Engineer: What is the starting design, and how does it sit? It is a 65-residue minibinder against a phage ABA sandwich domain-containing protein from bacteria.

Target: MKIQATRKQYIPTWVNADILEELWKVNHSFYVESWVGEPRIGWFAYDIPDVRTGFHTADMYLKEIDGKLTVGFINGRHRTRWLLSKSLNFLPVGLEDSHFEKACEIGLAVARVLGHEEIEL

Starting binder: GPEPDFSLEELKIMFKDMQKNGASEEMIAFFQSQLKALVEAKGYDPSKFNFDDPVKIEEILKLLQ

Structure prediction before any mutation:
Amino acid sequence: MKIQATRKQYIPTWVNADILEELWKVNHSFYVESWVGEPRIGWFAYDIPDVRTGFHTADMYLKEIDGKLTVGFINGRHRTRWLLSKSLNFLPVGLEDSHFEKACEIGLAVARVLGHEEIEL
Amino acid sequence: GPEPDFSLEELKIMFKDMQKNGASEEMIAFFQSQLKALVEAKGYDPSKFNFDDPVKIEEILKLLQ
């Protein structure tokens, strides 16, 4: 399926799942440990009826809590946890555009998602 | 979908963080949409509330407890 941005300033990015998990745990108030059941219908595009033709990325940004680097979300914590439950080494997340260079430096971001790249979920 | 992504307790924490550290226009709009959704879910008319004034937002958060 296509990988589609949810918000203009949150550019789809391939992120390292293990590094994302490590950083996210620091933000314990908004950390989601698990997802149980079916993914929500609103996480997908349906350009063909009853067919998941696209995935709407989460909106993630870098932040600090007590001097420790972590991540935060506008929206998409639960779809991100659902992706992490699939044992993917890399997953697509909408990353705040101004944070891309820093995310690469810490190994969180690998590359931007290219316009032809798709994911099977 | 119609279900809020954030609980009332999470919205309270988010509000305090936004007041302390600032927030983007996108974060503010999303917070307001989530708070309006909870107000509606509790059976209130969102048009009766001020979602732009921090003092009024605190009153809404207390009401939703």
């Amino acid at each position: 399926m296509k990988i589609q941005a949810t918000r203009k300033q949150y550019i789809p990015t391939w992120v390292n799942a293990d590094i994302l998990e490590e950083l996210w745990k620091v933000n314990h108030s908004f950390y989601v440990e698990s997802w149980v059941g079916e993914p929500r219908i609103g996480w997908f595009a349906y350009d063909i009826p009853d067919v998941r033709t696209g995935f709407h990325t989460a909106d993630m940004y870098l932040k600090e809590i007590d001097g420790k680097l972590t991540v935060g979300f506008i929206n998409g914590r639960h779809r991100t946890r659902w992706l992490l439950s699939k044992s993917l080494n890399f997953l697509p997340v909408g990353l705040e555009d101004s944070h891309f260079e820093k995310a690469c430096e810490i190994g969180l971001a690998v590359a931007r998602v290219l316009g032809h790249e798709e994911i099977e979920l | 979908g119609p279900e809020p992504d954030f609980s009332l307790e999470e919205l309270k924490i988010m509000f305090k963080d936004m007041q302390k550290n600032g927030a983007s226009e996108e974060m503010i709009a999303f917070f307001q949409s989530q708070l309006k959704a909870l107000v509606e879910a509790k059976g209130y008319d969102p048009s009766k509330f001020n979602f732009d004034d921090p003092v009024k937002i605190e009153e809404i958060l207390k009401l939703l407890q």

Analyst: It has no reliable placement on the target, so none of its residues can be assigned a contact. All structures and binding effects here are predictions, not measurements, and may be mistaken.

Engineer: What about E10V, which removes a negative charge from the binder's first helix?

Analyst: The mutant is a poorer predicted binder than the start, which remains the baseline. Its placement is also uncertain, so no contact explains the drop.

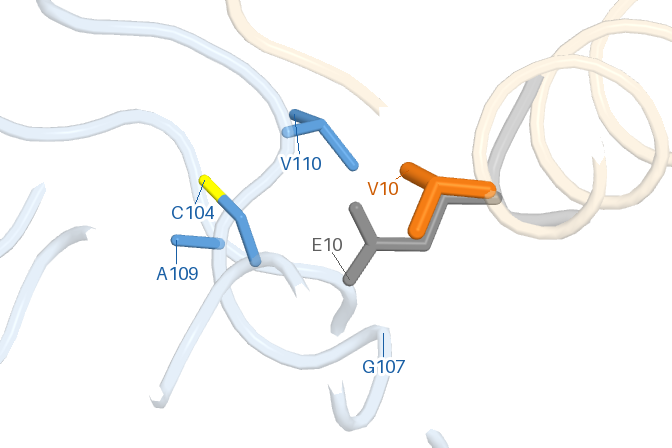
E10V in superposition near target C104, G107, A109 and V110, with the old side chain gray, the new one orange and target residues blue. In every panel, a dashed line is a polar contact in that particular model; some don't hold up in repeat predictions, and the text doesn't count them.

Engineer: And D5S/F6M/E10K, which alters two positions in the binder's N-terminal loop and reverses the charge at 10?

Analyst: It is inferior by the score. No clear binding mode appears, and the three effects can't be separated.

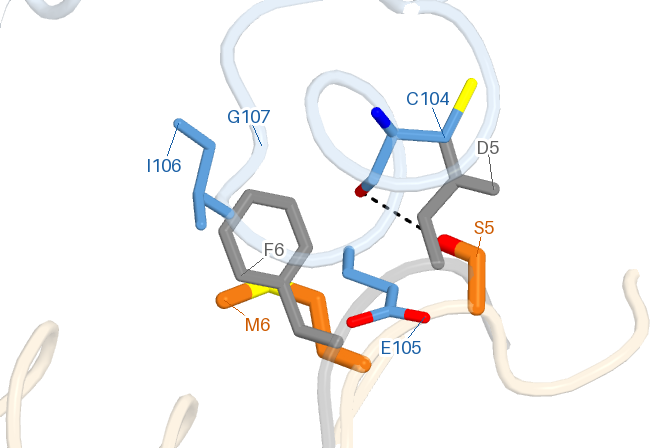
D5S and F6M in superposition near target C104, E105, I106 and G107.

Engineer: D5I/I13K makes the loop more hydrophobic and puts a positive charge in the first helix. How does it fare?

Analyst: The pair is expected to reduce affinity. With the binder's position still unresolved, the cause is unknown.

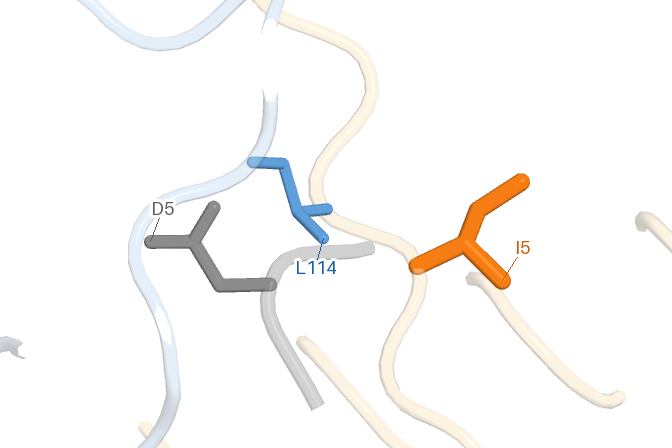
D5I in superposition near target L114.

Engineer: What does F6L do, trading the loop's aromatic ring for a branched side chain?

Analyst: It gives a poorer predicted binder. Leucine keeps the position hydrophobic but brings no dependable docking.

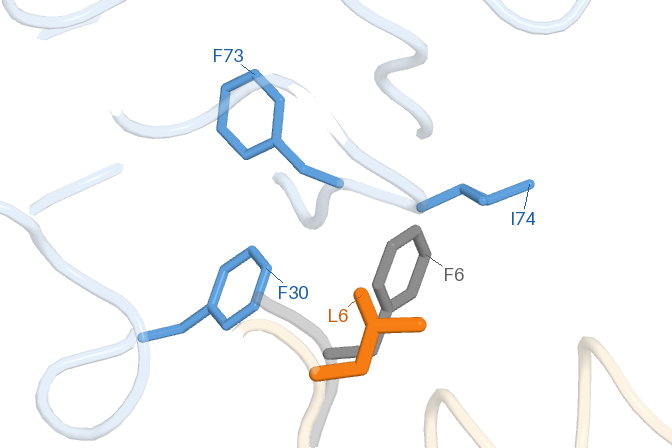
F6L in superposition near target F30, F73 and I74.

Engineer: P2K/D5K/D17Y adds two lysines to the loop and a tyrosine to the first helix. What happens?

Analyst: By the score, it is inferior. The net charge moves considerably toward positive, but there is no trustworthy interface to tie that to.

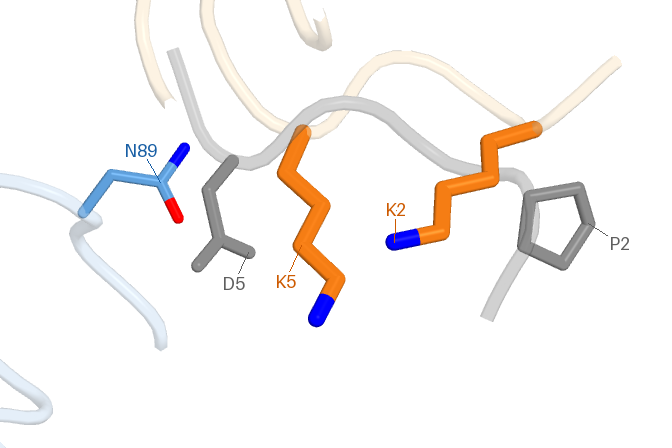
D5K and P2K in superposition near target N89.

Engineer: How about F6L/M27S, which also shortens a side chain in the second helix?

Analyst: Reduced affinity is expected, and the binder again finds no definite site.

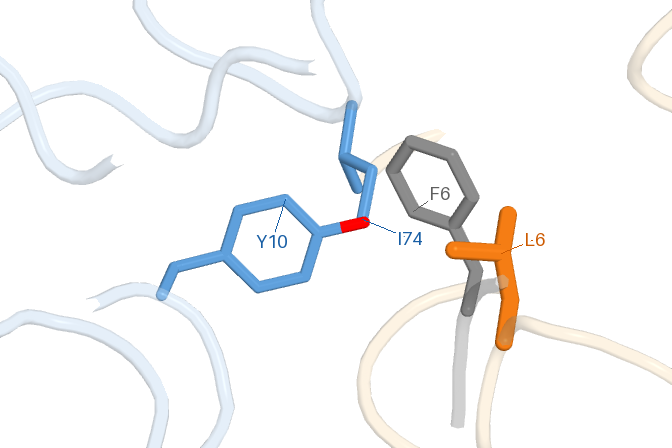
F6L in superposition near target Y10 and I74.

Engineer: And F6L/I13K?

Analyst: This is a poorer predicted binder, also without a settled position. Leucine at 6 falls behind the start both alone and with either partner.

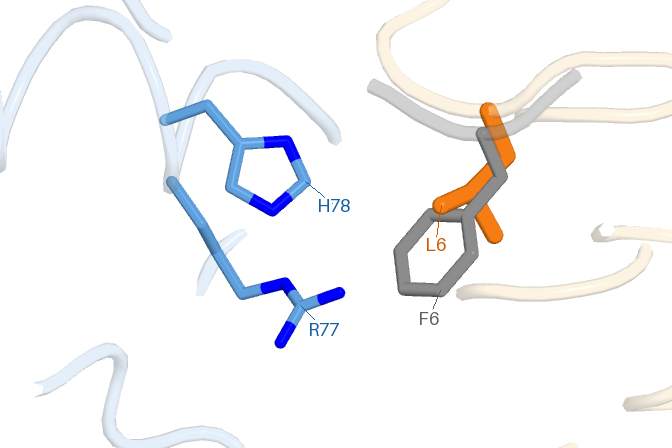
F6L in superposition near target R77 and H78.

Engineer: A29L enlarges a small hydrophobic residue in the second helix. What is its effect?

Analyst: The mutant is about level by the score and is not kept. L29 makes no consistent contact with the target, which may be why so little changes.

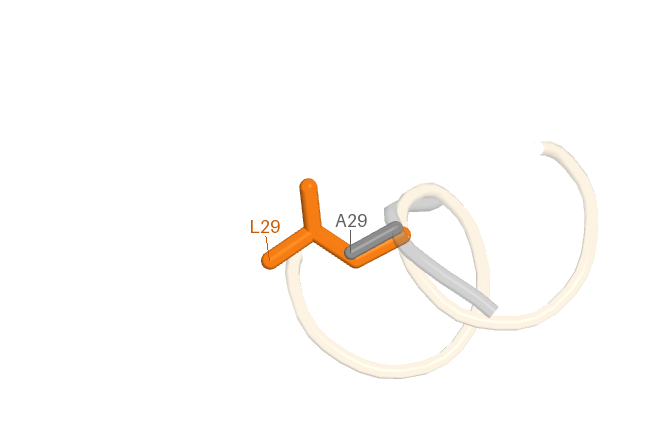
A29L, with no target residue close enough to be drawn.

Engineer: What about an aromatic residue in the first helix, with E10Y?

Analyst: It is expected to reduce affinity. The complex remains too uncertain to say why.

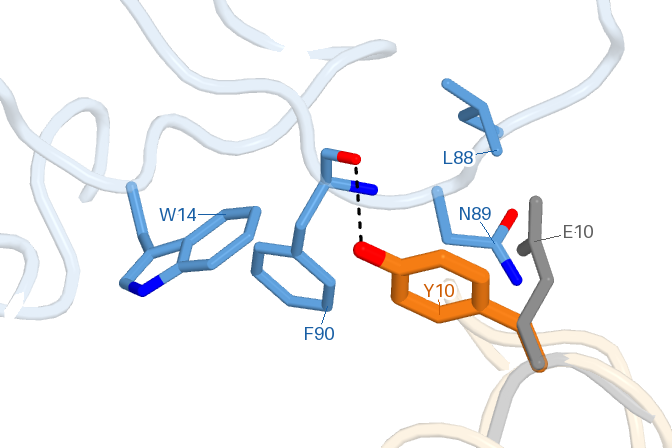
E10Y in superposition near target W14, L88, N89 and F90.

Engineer: And a long, positive side chain there, with E10R?

Analyst: It is inferior by the score, with no firm placement. Valine, tyrosine and arginine all trail glutamate, which suggests that the negative charge matters. The baseline is still the start.

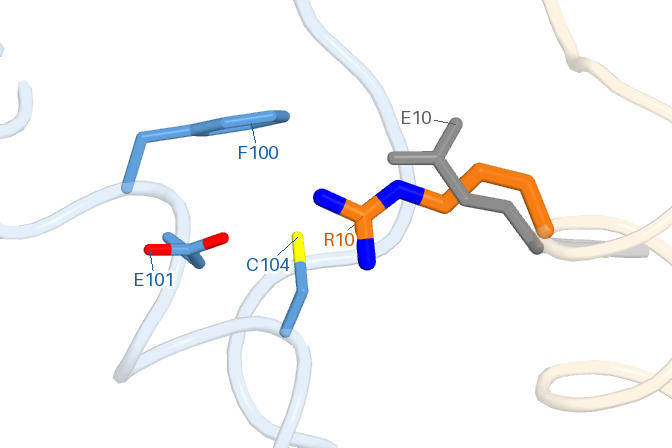
E10R in superposition near target F100, E101 and C104.

Engineer: F6Y/A29L adds a hydroxyl to the loop's ring, together with the leucine in the second helix. Neither old residue has a known contact. What is the result?

Analyst: It is a far better predicted binder and becomes the baseline. There is now a defined interface. Binder Y6 rests against target F30 and R77 and hydrogen-bonds to the backbone of target F73 and I74, while L29 still has no lasting contact.

Since A29L alone changes little, F6Y is the likely driver, although it never appears by itself. Tyrosine keeps the flat packing surface of phenylalanine, and its hydroxyl can fix the ring against the backbone of a target strand.

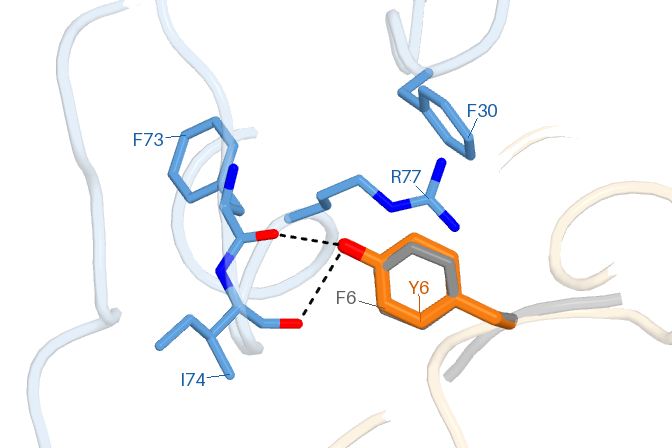
F6Y with target F30, F73, I74 and R77.

Engineer: On that baseline, what does E10A/D17L/F30P do?

Analyst: Binder E10 lies against target F30 and forms a salt bridge with target R77. Binder D17 pairs with target K63, and the binder's own F30, in the second helix, packs against target I74 and N75. The mutant is far inferior by the score and loses its defined placement. Removing two salt bridges could do that, as could a proline disrupting the helix, so no single mutation takes the blame.

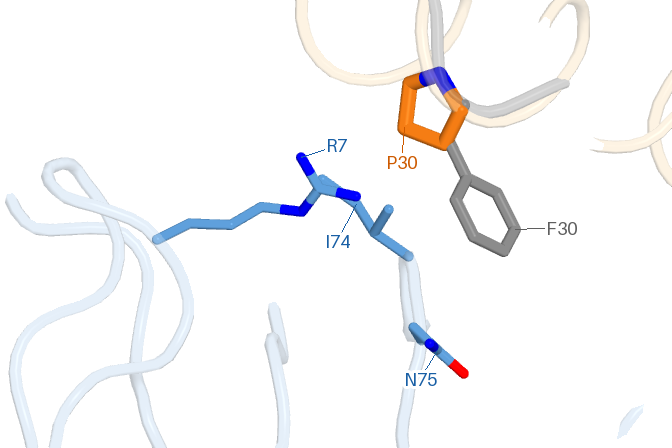
F30P overlaid on the baseline complex, with target R7, I74 and N75.

Engineer: How does D5N/Y6F/E26L compare?

Analyst: Binder D5 packs against target N75, hydrogen-bonds to target H78, and holds target R77 through both a salt bridge and its own backbone. Y6 has the ring packing and backbone bonds just described, while binder E26 only grazes target Q9, Y10 and I74. A large reduction in affinity is expected, and the docking becomes uncertain. Asparagine lacks the charge of D5 and phenylalanine lacks the hydroxyl of Y6, so two neighbouring anchors probably weaken at once. E26L may contribute too.

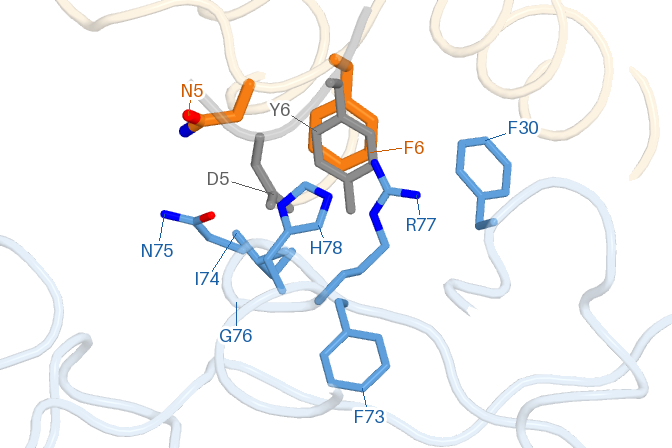
D5N and Y6F with target F30, F73, I74, N75, G76, R77 and H78.

Engineer: What about M27Y, in the second helix?

Analyst: Binder M27 nestles against target Y61 and I74, both in strands. The mutant is a much poorer predicted binder, with no reliable position. Perhaps, in this arrangement, a rigid ring can't fit where flexible methionine does.

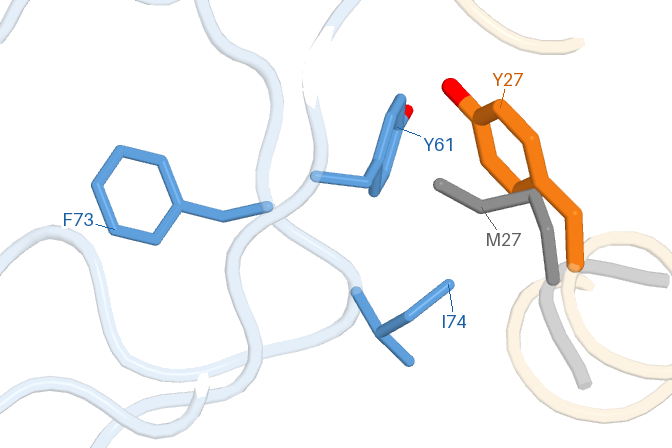
M27Y with target Y61, F73 and I74.

Engineer: And E3D/E9S/F30Q?

Analyst: Binder E3, in the loop, both packs against target R40 and forms a salt bridge with it. Binder E9, in the first helix, has no regular partner, and binder F30 lies on target I74 and N75. The combination is expected to enhance affinity greatly, and it becomes the baseline.

D3 keeps the salt bridge, and S9 stays clear of the target. Q30 packs against target Y61, F73 and I74 and hydrogen-bonds to Y61 and the F73 backbone. The binder also shifts: D5 gains packing against target G76 and R77 and a bond to the R77 backbone. In exchange, Y6 loses its bond to target I74, binder I13 eases off target S29, and M27 eases off target Y61.

Glutamine plausibly suits this patch because it can both pack and satisfy polar groups that phenylalanine cannot. Still, the gain belongs to the three mutations together.

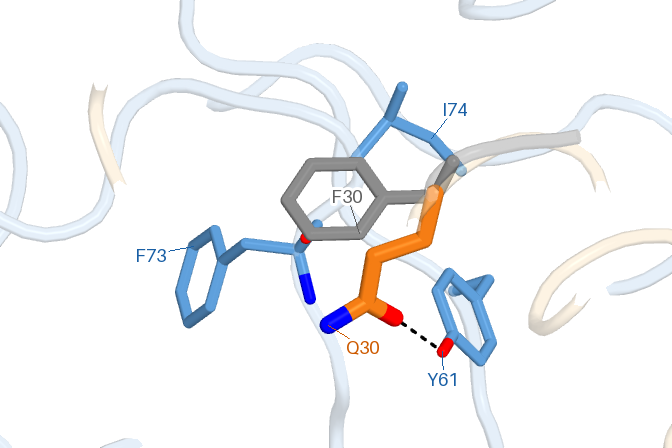
F30Q in superposition with target Y61, F73 and I74.

Engineer: What happens with D5S/Y6F from here?

Analyst: Binder D5 now sits against target N75, G76 and R77, with hydrogen bonds to G76, R77 and H78 as well as the R77 salt bridge. Y6 packs against target F30 and R77 and bonds to the F73 backbone. By the score the mutant is far inferior, and its placement is no longer dependable. As with D5N/Y6F/E26L, the charge and the ring's hydroxyl go together. The pair appears important, though their separate shares are unknown.

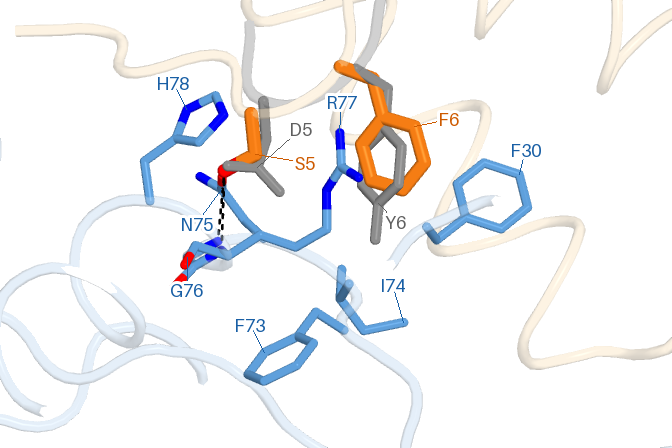
D5S and Y6F with target F30, F73, I74, N75, G76, R77 and H78.

Engineer: How about D3N/Y6I/E10M?

Analyst: Binder D3 and E10 form salt bridges with target R40 and R77 respectively, and both Y6 and E10 lean on target F30. This is a far poorer predicted binder, without a clear binding mode. The likely cost is that two arginines lose acidic partners while isoleucine supplies neither the ring nor the hydroxyl of tyrosine.

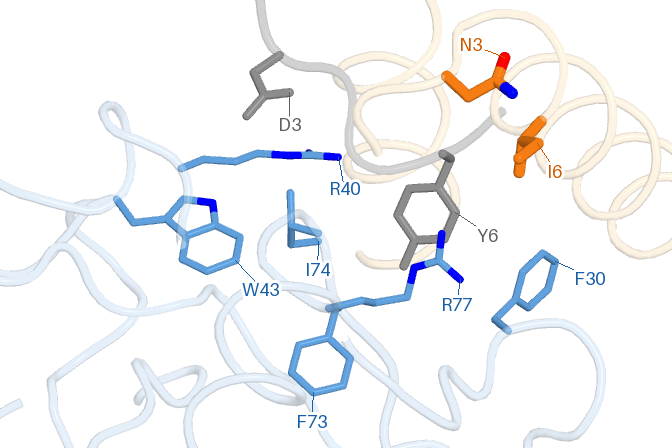
Y6I and D3N overlaid on the baseline complex, with target F30, R40, W43, F73, I74 and R77.

Engineer: What does M27Y do on the current baseline?

Analyst: Binder M27 now only brushes target Y61 and K63. The mutant is superior by the score and becomes the baseline. Y27 makes light contact with target F30, Y61 and K63, and binder Q30 loses its bond to the target F73 backbone, so the contacts don't readily explain the gain. The earlier shift may have left room for a ring, which would reconcile this result with the large predicted loss from the same mutation before.

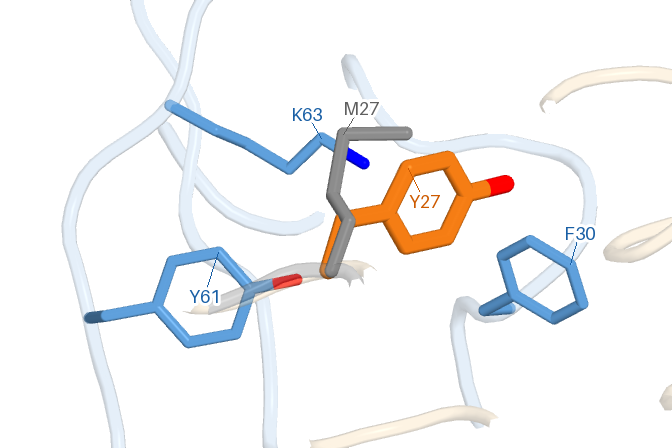
M27Y with target F30, Y61 and K63.

Engineer: And E10L/I13R/Y27V?

Analyst: Binder E10 still packs against target F30 and pairs with target R77. Binder I13 skims target S29 and F30, and Y27 has the light contacts just described. Affinity is expected to fall sharply, and the binder has no secure placement. Losing the salt bridge would fit the other replacements of E10, and a new arginine could be unwelcome near a positive patch. Neither effect can be separated from shrinking Y27.

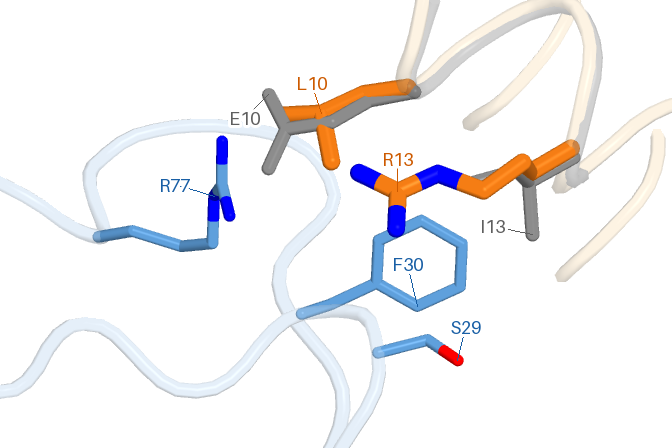
E10L and I13R overlaid on the baseline complex, with target S29, F30 and R77.

Engineer: Which design comes out best overall?

Analyst: The one carrying E3D/F6Y/E9S/M27Y/A29L/F30Q. It is a far better predicted binder than the start, and its modelled interface is well defined.

Final binder: GPDPDYSLSELKIMFKDMQKNGASEEYILQFQSQLKALVEAKGYDPSKFNFDDPVKIEEILKLLQ

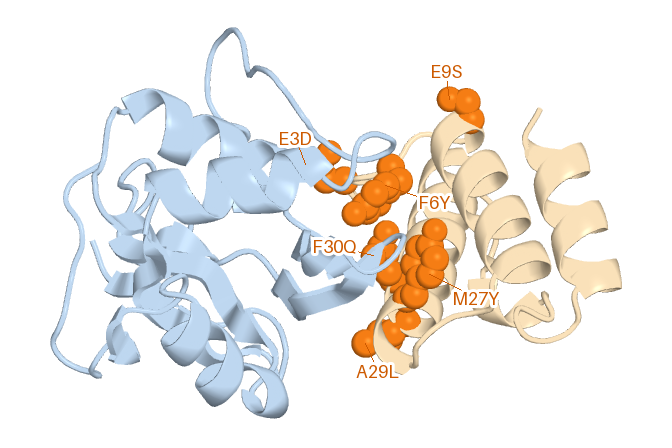
The whole final complex, with the target pale blue, the binder pale orange and side chains that differ from the start as orange spheres.

Engineer: What does this target want from a binder?

Analyst: The predictions favor acidic side chains facing its arginines: binder D3 at target R40, and binder D5 and E10 at target R77, with D5 also bonding to target G76 and H78. They favor tyrosine at binder position 6, its ring against target F30 and R77 and its hydroxyl available to the F73 backbone. Binder M14 adds hydrophobic packing against target F30.

In the second helix, the favored design combines packing with hydrogen bonds along the target's strands. Binder Q30 bonds to target Y61 and packs against Y61, F73 and I74, while binder Q34 bonds to the I74 backbone. Binder L29 now rests against target R7 and I74. Binder E26 packs against target Y61 and H99, though it lies near the like charge of target E96.

The predictions disfavor mutants that remove the acids at 3, 5 or 10, replace Y6, or put proline at 30, although much of that evidence comes from combined mutations. They also warn against adding bulk at 27 while that position is packed against the target: tyrosine is favored there only after the binder has shifted.